# Reading a nanobody interface on an ArsR-type protein

Our target was an HTH arsR-type domain-containing protein from Campylobacterales, possibly just one domain of it: MEKTKIQPKDYLRAISALNDETRVLILRFLQEYGESCVCDLELSLGMLQSRLSRHLKILMEAGYLEKERKGVWSHYYIAPQDWFREKALENIKMVDVKIPPQQKACPS

Our starting binder was a 114-residue nanobody: QVQLQESGGGLVQAGGSLRLSCAASGSSISDYLAGWYRQAPGKQREFVAISMRDVSNYAGSVKGRFTISRDNAKNTVYLQMNSLEPEDTAVYYCNVRMEDDEYWGQGTQVTVSA

Here is the predicted structure of the unmutated complex.
């Protein structure tokens, strides 16, 4: 990654998305287990669907996640938009978070 | 469209058991994420159990006592509740959802007396 400057608004959006324990947990889960369908995330994290969807949307809009619809469920995966976000995700690995065991039930 | 009807609630003494049923009509729910949630008076609705296929997860307060299960042939989701405690008293709601679809039942009252 080259030294591309980040704009102030974009910087604040990128950092603000990480200022939440649940969003850090989601990122750490995806870093540990890779691409996950939203159903598996709900099963594994034990959280209300509306709460999970809100956090996933924030993380996507902040440039850390992408999603792909595969059949009836969307799958989410780590996809930093730039070098700054890639480094932020490396720093997140240092956070002492208890990552729950993965539960896999999504078809395909 | 899916319609959900819970049944099996009632009054039970502490230590007792109840089995809740959630019968779905309209469409098959076999590919839906199914769950049970509960709401005690004055509290927010809270997660109890969730299931898809052979995979399930539970709130810590009910783990080991409650079991969610399915019978796809009957288009029905169950919650077996054992070793009930007064703190389990609540209206229990069935929920089924896909990413774009969500359906709730009307709820069934469970009351656990000391």
């Amino acid at each position: 990654m080259e030294k591309t400057k980040i704009q102030p608004k974009d910087y604040l959006r990128a950092i603000s998305a990480l200022n939440d324990e649940t969003r850090v947990l989601i990122l750490r889960f995806l870093q540990e287990y890779g691409e996950s369908c939203v159903c598996d995330l709900e099963l594994s994290l034990g959280m209300l669907q509306s709460r999970l969807s809100r956090h996933l949307k924030i993380l996507m809009e902040a440039g850390y996640l992408e999603k792909e619809r595969k059949g009836v469920w969307s799958h989410y995966y780590i996809a930093p938009q730039d070098w700054f976000r890639e480094k932020a995700l490396e720093n997140i690995k240092m956070v002492d978070v208890k990552i729950p065991p993965q539960q896999k039930a999504c078809p395909s | 469209q899916v319609q959900l009807q819970e049944s099996g609630g009632g009054l039970v003494q502490a230590g007792g058991s109840l089995r809740l049923s959630c019968a779905a009509s309209g469409s098959s729910i076999s590919d839906y994420l199914a769950g049970w949630y509960r709401q005690a008076p004055g509290k927010q609705r809270e997660f109890v159990a969730i299931s898809m296929r052979d995979v399930s997860n539970y709130a810590g307060s009910v783990k080991g006592r409650f079991t969610i299960s399915r019978d796809n042939a009957k288009n029905t989701v169950y919650l077996q509740m054992n070793s009930l405690e007064p703190e389990d008293t609540a209206v229990y709601y069935c929920n089924v959802r896909m990413e774009d679809d969500e359906y709730w039942g009307q709820g069934t009252q469970v009351t656990v007396s000391a």

Residues are numbered sequentially along each chain, not by an antibody scheme. Every structure and binding effect here came from computer prediction, and none was measured.

The site brought together the target's helical residues Cys39, Glu42, Leu43 and Gln49, its strand residues Arg69, Trp73 and Ser74, and nearby loops. At the start, the binder's CDR1 and CDR2 gathered around Leu43, its framework Tyr37 lay against Leu48, and its CDR3 reached toward Gln49 and the strands. A script chose the swaps, applying them each time to the best design so far.

## 1. Glu99→Leu

We began in the binder's CDR3 with Glu99→Leu, and predicted affinity was lower. The glutamate had formed a salt bridge with the target's Lys67, rested against Trp73, and hydrogen-bonded to both the backbone and side chain of Ser74. Leucine cannot make those polar side-chain bonds, which may be why no reliable complex emerged.

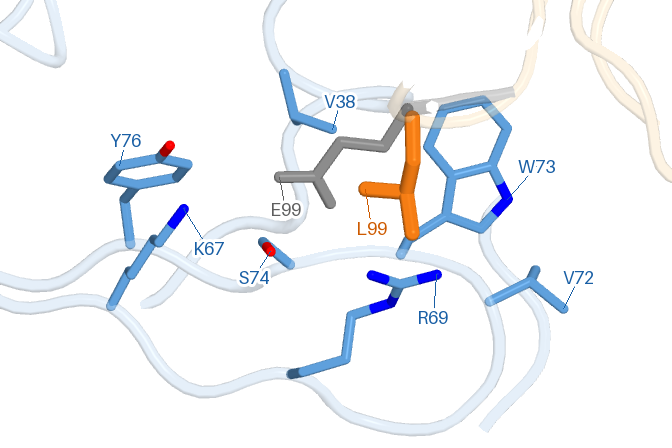
Glu99→Leu overlaid on the earlier pose near Lys67, Trp73 and Ser74, with the old side chain gray, the new one orange and target residues blue. Only one of the repeated predictions is pictured each time, with dashes for its possible hydrogen bonds; the text follows the consensus of the predictions, so the two can differ.

## 2. Met98→Gln

Next door, Met98→Gln left predicted binding about the same. Glutamine leaned on the target's Val72 as methionine had, so that contact seemed to accept a polar side chain of similar length. Binder Glu99 lost its salt bridge to Lys67, and Arg53 its hydrogen bond to the target's Ala105, at no evident cost. We kept methionine.

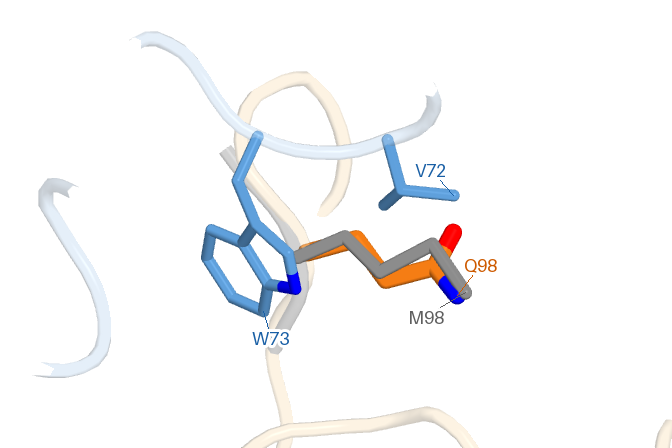
Met98→Gln beside the target's Val72 and Trp73.

## 3. Glu99→Asp

With Glu99→Asp, predicted binding was weaker, and the complex could not be modelled with confidence. Aspartate keeps the negative charge but is one carbon shorter. Since leucine had also fallen short, the position probably needed both a polar tip and enough reach to bring it to the target's Ser74.

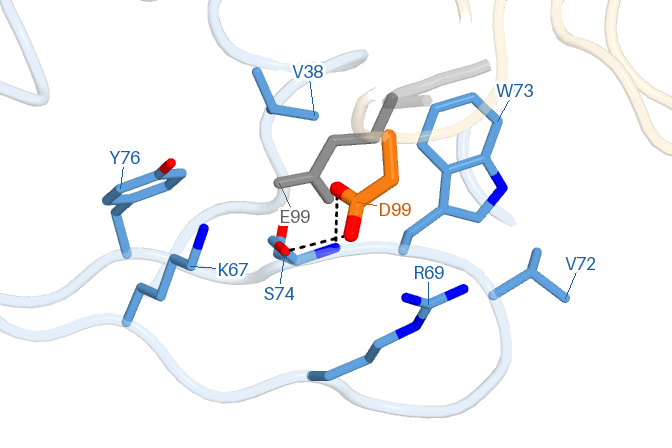
Glu99→Asp near the target's Lys67, Trp73 and Ser74.

## 4. Arg97→Ala

Arg97→Ala, also in CDR3, gave a large predicted gain. Arginine had paired with the target's Glu42 and touched Gln49, and alanine kept only the Gln49 contact. Meanwhile, binder Glu99 gained a backbone hydrogen bond to Gln49, framework Trp104 met the target's Leu48, and CDR2 traded several contacts. Removing bulk may have let the loop settle closer, outweighing the lost salt bridge. This became the best design so far.

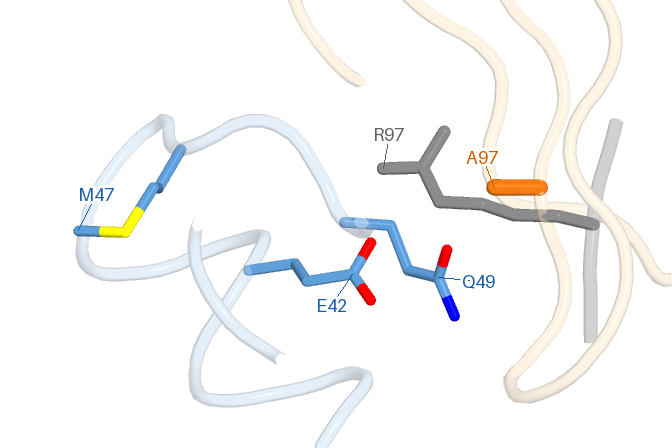
Arg97→Ala with the target's Glu42, Met47 and Gln49.

## 5. Ile50→Leu

In CDR2, Ile50→Leu made no real difference to predicted affinity. Isoleucine had sat against the target's Glu42 and Leu43, whereas leucine touched Leu43 and Gly46. Either greasy side chain apparently covered Leu43 adequately, and isoleucine stayed.

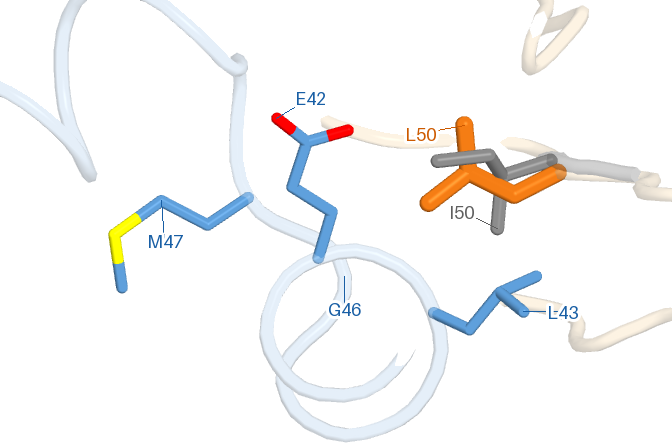
Ile50→Leu facing the target's Glu42, Leu43 and Gly46.

## 6. Leu33→Gln and Ile50→Tyr

Combining Leu33→Gln in CDR1 with Ile50→Tyr was predicted to diminish binding sharply. Both original residues had contacted the target's Glu42 and Leu43, and Leu33 also reached Cys39 and Trp73. Added polarity or added bulk could have spoiled this patch, but with two swaps and no trustworthy pose, we could not tell which.

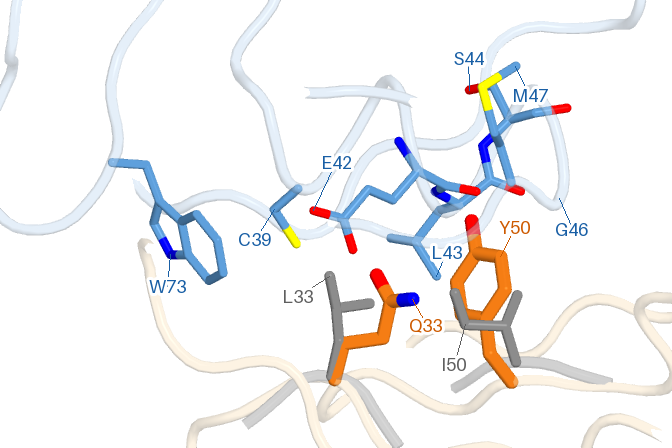
Leu33→Gln and Ile50→Tyr overlaid on the earlier pose around the target's Cys39, Glu42, Leu43 and Trp73.

## 7. Ile50→Leu and Asp100→Pro

Ile50→Leu together with Asp100→Pro raised predicted affinity. Leucine again met the target's Leu43 and Gly46. In CDR3, position 100 exchanged a salt bridge with Arg69 for a backbone hydrogen bond to Gln49. Binder Tyr37 also bonded to the backbone of Leu48, while Tyr32 and Met52 reached Trp73.

Leucine alone had been neutral, which pointed to proline, by itself or in partnership. Its ring may have steadied the loop. We carried both swaps forward.

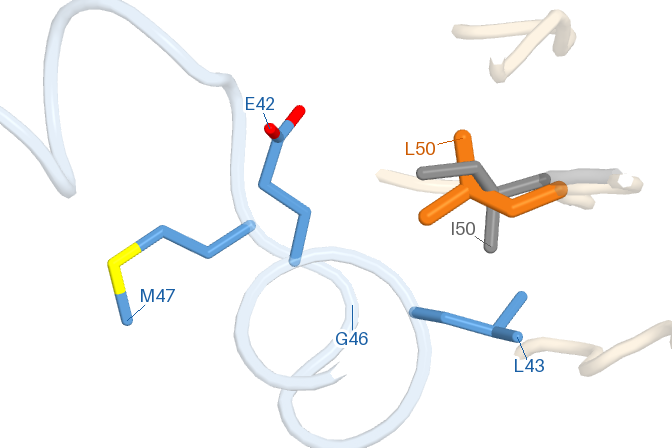
The Ile50→Leu swap beside the target's Glu42, Leu43 and Gly46.

## 8. Ser56→Tyr and Pro100→Tyr

Ser56→Tyr in CDR2 with Pro100→Tyr produced a large predicted loss. Position 56 only grazed the target before and after. Tyr100 brushed the target's Gln49, Arg69 and Ser74 without proline's backbone bond, and binder Asp101 lost its own bond to Gln49. A disturbed CDR3 was a plausible cause, although neither swap was tested alone.

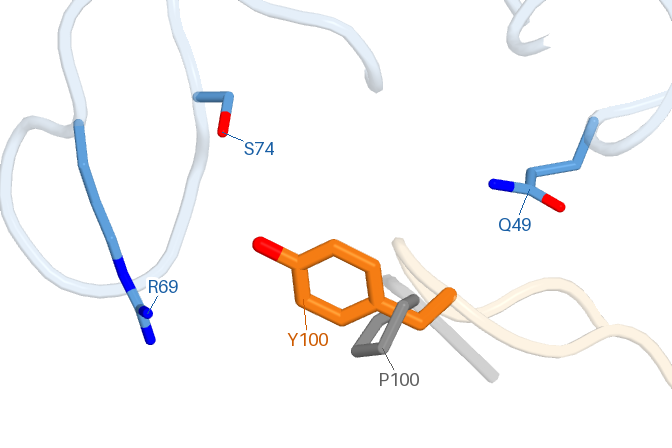
Pro100→Tyr near the target's Gln49, Arg69 and Ser74.

## 9. Asn95→Glu

At the base of CDR3, Asn95→Glu left predicted affinity essentially unchanged. Asparagine had only skimmed the target's Leu48. Glutamate brought a negative charge close to the target's Glu42, but binder Tyr37 gained a hydrogen bond to that same residue, perhaps offsetting the repulsion. Asparagine remained.

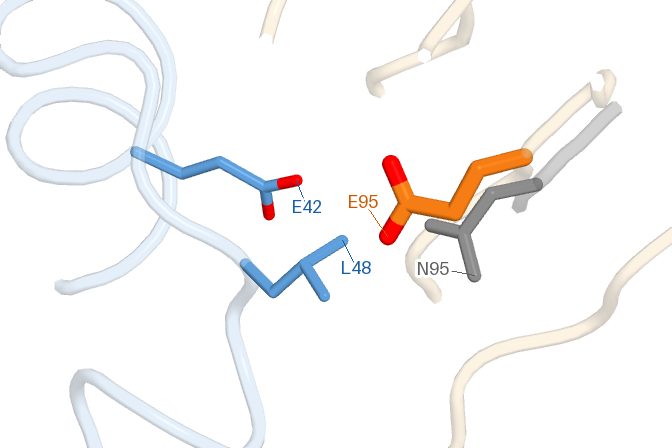
Asn95→Glu with the target's Glu42 and Leu48.

## 10. Leu50→Lys and Glu99→Leu

The design with Leu50→Lys and Glu99→Leu was expected to be a much weaker binder, and had no dependable pose. Lysine put a charge where leucine had covered the target's Leu43, while position 99 gave up the side chain that bonded to Ser74. Glu99→Leu had already hurt on its own, so lysine's share was unknown.

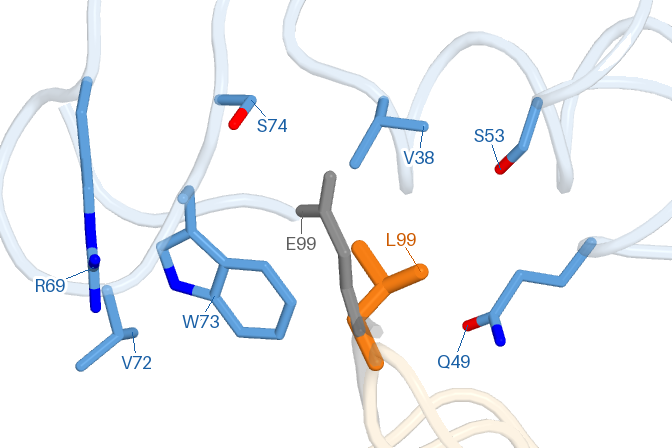
Glu99→Leu near the target's Val38, Gln49, Trp73 and Ser74.

## 11. Glu102→His

Further along CDR3, Glu102→His made predicted binding far weaker. Glutamate had hydrogen-bonded to both the backbone and side chain of the target's Ser50. A carboxylate can accept two such bonds at once, an arrangement the histidine ring probably could not reproduce. No convincing complex was available to check this.

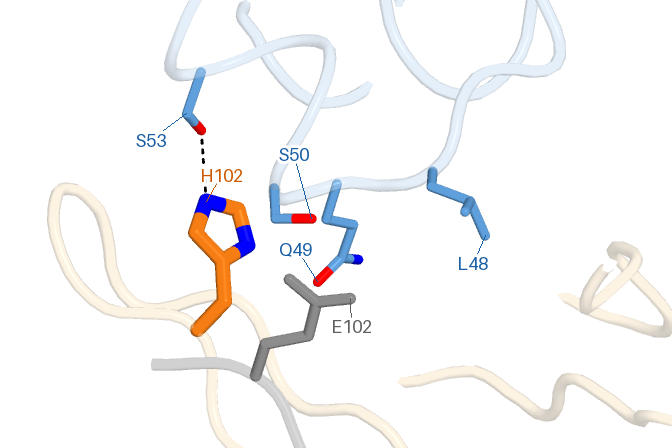
Glu102→His by the target's Gln49, Ser50 and Ser53.

## 12. Ala97→Asn

Ala97→Asn brought a predicted loss. Alanine had simply nestled against the target's Gln49, and asparagine added hydrogen bonds to both Gln49 and Glu42. However, binder Glu99 and Asp101 lost their backbone bonds to Gln49. As with arginine, a larger side chain seemed to make its own polar contacts at the expense of the loop's fit.

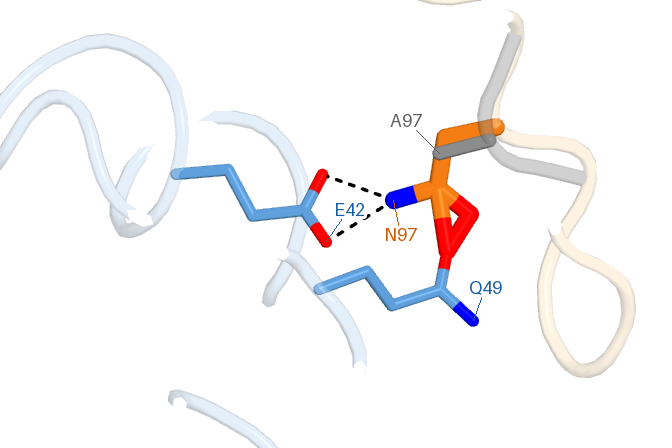
Ala97→Asn with the target's Glu42 and Gln49.

## 13. Leu33→Ile and Asp101→Gln

Predicted binding held roughly level with Leu33→Ile and Asp101→Gln. Isoleucine preserved the contacts with the target's Glu42 and Leu43, as a similar hydrocarbon might. Binder positions 100 and 101 lost their backbone bonds to Gln49, while Glu99 gained one to Arg69 and Met98 met Val72 and Trp73. These shifts may have balanced out, and we adopted neither swap.

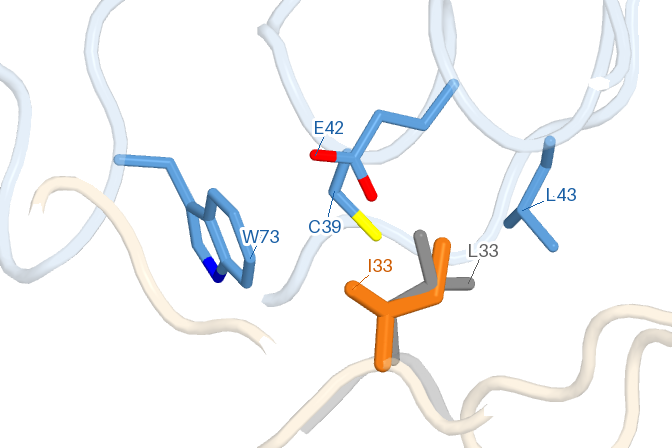
Leu33→Ile against the target's Cys39, Glu42, Leu43 and Trp73.

## 14. Ser30→Arg

Ser30→Arg in CDR1 was predicted to boost binding. Neither side chain made a lasting contact with the target, so the contacts offered no direct explanation. Elsewhere, binder Met98 gained the target's Val72 and Trp73, and Asn57 met Gln103, while Tyr32 and Met52 left Trp73 and Tyr37 lost its bond to Leu48. This became the best design so far.

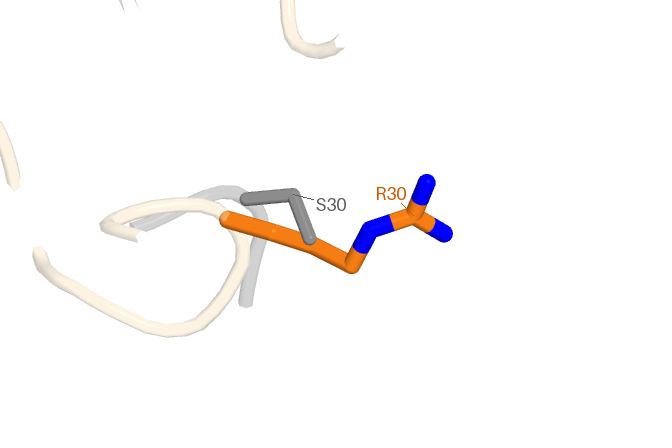
Ser30→Arg, with no target residue close enough to be drawn.

## 15. Leu33→His and Ser56→Leu

For Leu33→His with Ser56→Leu, predicted affinity was much lower, and the pose was uncertain. Leu33 had fitted against the target's Cys39, Glu42 and Leu43, whereas Ser56 had scarcely reached Gln103. That made the polar ring at position 33 the likelier cause, though the pair could not establish it.

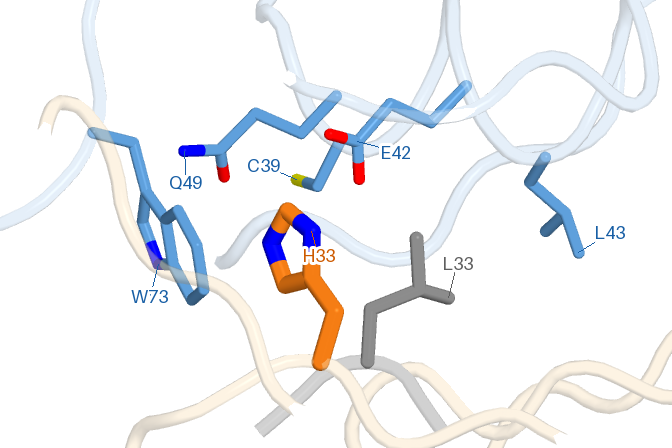
Leu33→His near the target's Cys39, Glu42, Leu43 and Trp73.

## 16. Leu33→Phe

Leu33→Phe alone caused a large predicted loss, with no credible pose. Phenylalanine is hydrophobic like leucine, so greasiness was apparently not enough. The space beside the target's Cys39, Glu42 and Leu43 seemed to suit a compact aliphatic side chain, consistent with isoleucine being tolerated earlier.

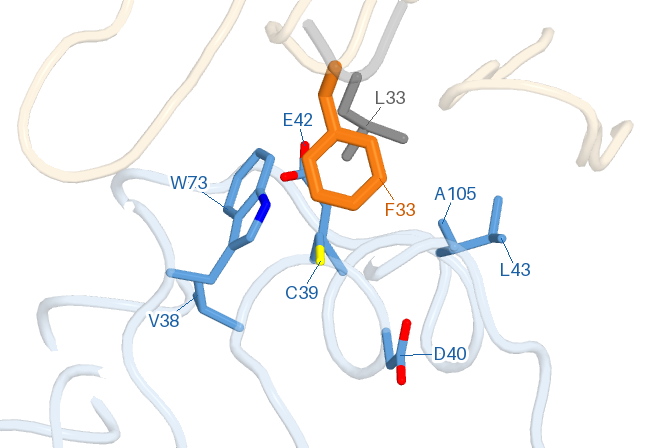
Leu33→Phe among the target's Cys39, Glu42, Leu43 and Trp73.

## 17. Leu50→Asp

With Leu50→Asp, we had what was expected to be a far weaker binder. Leucine had covered the target's Leu43 and Gly46. Aspartate would bring a charge onto that nonpolar surface, near the like charge of Glu42. This remained an inference, because the design could not be placed reliably.

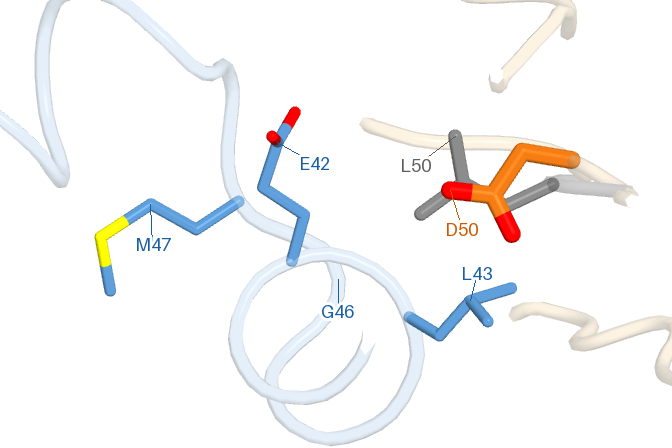
Leu50→Asp overlaid on the earlier pose by the target's Glu42, Leu43 and Gly46.

## 18. Asn57→Pro

In CDR2, Asn57→Pro was predicted to diminish binding greatly. Asparagine had hydrogen-bonded to the backbone of the target's Leu43 and rested against Gln103. Proline cannot donate that bond and might also distort the binder's backbone. The prediction gave no firm pose to separate these possibilities.

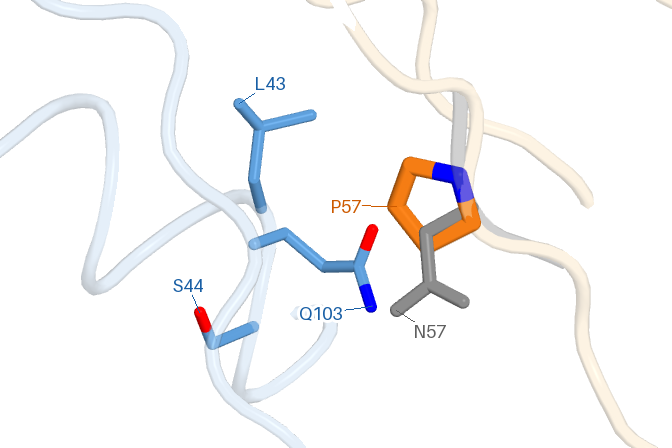
Asn57→Pro overlaid on the earlier pose near the target's Leu43, Ser44 and Gln103.

## 19. Asn57→Gly

Asn57→Gly also gave a large predicted loss. Glycine made only glancing contact with the target's Leu43 and Gln103, and the hydrogen bond was gone. Binder Leu50 and Met98 lost contacts too, despite a few gains elsewhere. Since rigid proline and flexible glycine fared alike, the missing asparagine side chain was the simplest explanation.

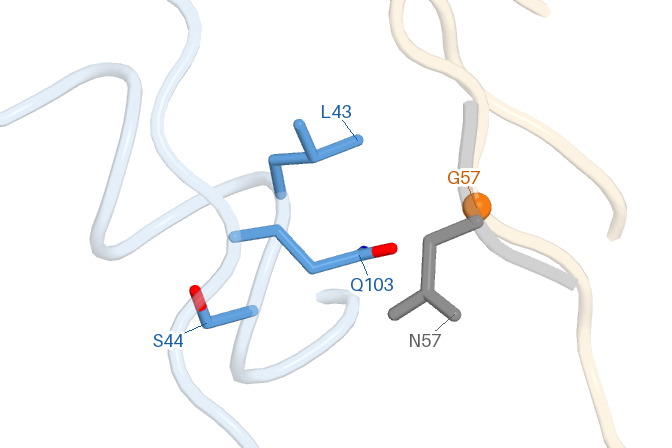
Asn57→Gly beside the target's Leu43, Ser44 and Gln103.

## What this target wants from a binder

The best design overall was design 14, carrying Ser30→Arg, Ile50→Leu, Arg97→Ala and Asp100→Pro: QVQLQESGGGLVQAGGSLRLSCAASGSSIRDYLAGWYRQAPGKQREFVALSMRDVSNYAGSVKGRFTISRDNAKNTVYLQMNSLEPEDTAVYYCNVAMEPDEYWGQGTQVTVSA

Its interface was modelled with confidence, and its predicted affinity was much higher than the starting nanobody's.

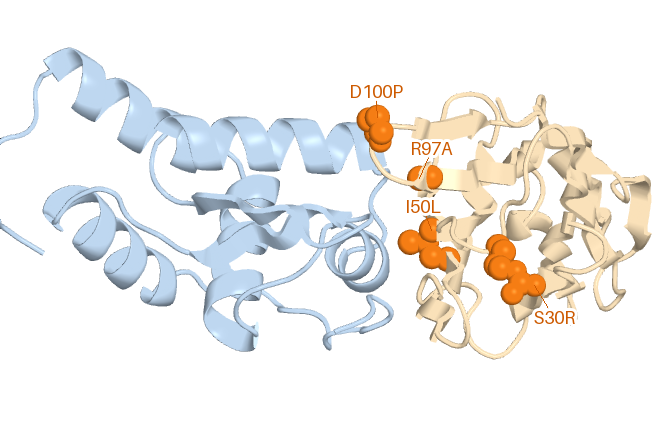
The final complex, with the target pale blue, the binder pale orange and side chains that differ from the start as orange spheres.

Around the target's Leu43, the predictions favored leucine or isoleucine at binder positions 33 and 50, with Asn57 bonding to the target's backbone. Framework Tyr37 and Trp104 on Leu48, and CDR2 Met52, Arg53 and Val55 on Ala105, extended the interface, though these were never varied.

In CDR3, they favored small alanine at 97 and, probably, proline at 100, in a loop whose backbone bonded to the target's Gln49. They also favored glutamates at 99 and 102, reaching the target's Ser74 and Ser50. Positions 95 and 98 tolerated the swaps tried, and Arg30 helped for unclear reasons.

The predictions argued against an aromatic ring at 33, a negative charge at 50, larger side chains at 97, and replacing Asn57 or either of those glutamates. On this target, they favored compact packing and well-placed hydrogen bonds, even at the price of a salt bridge.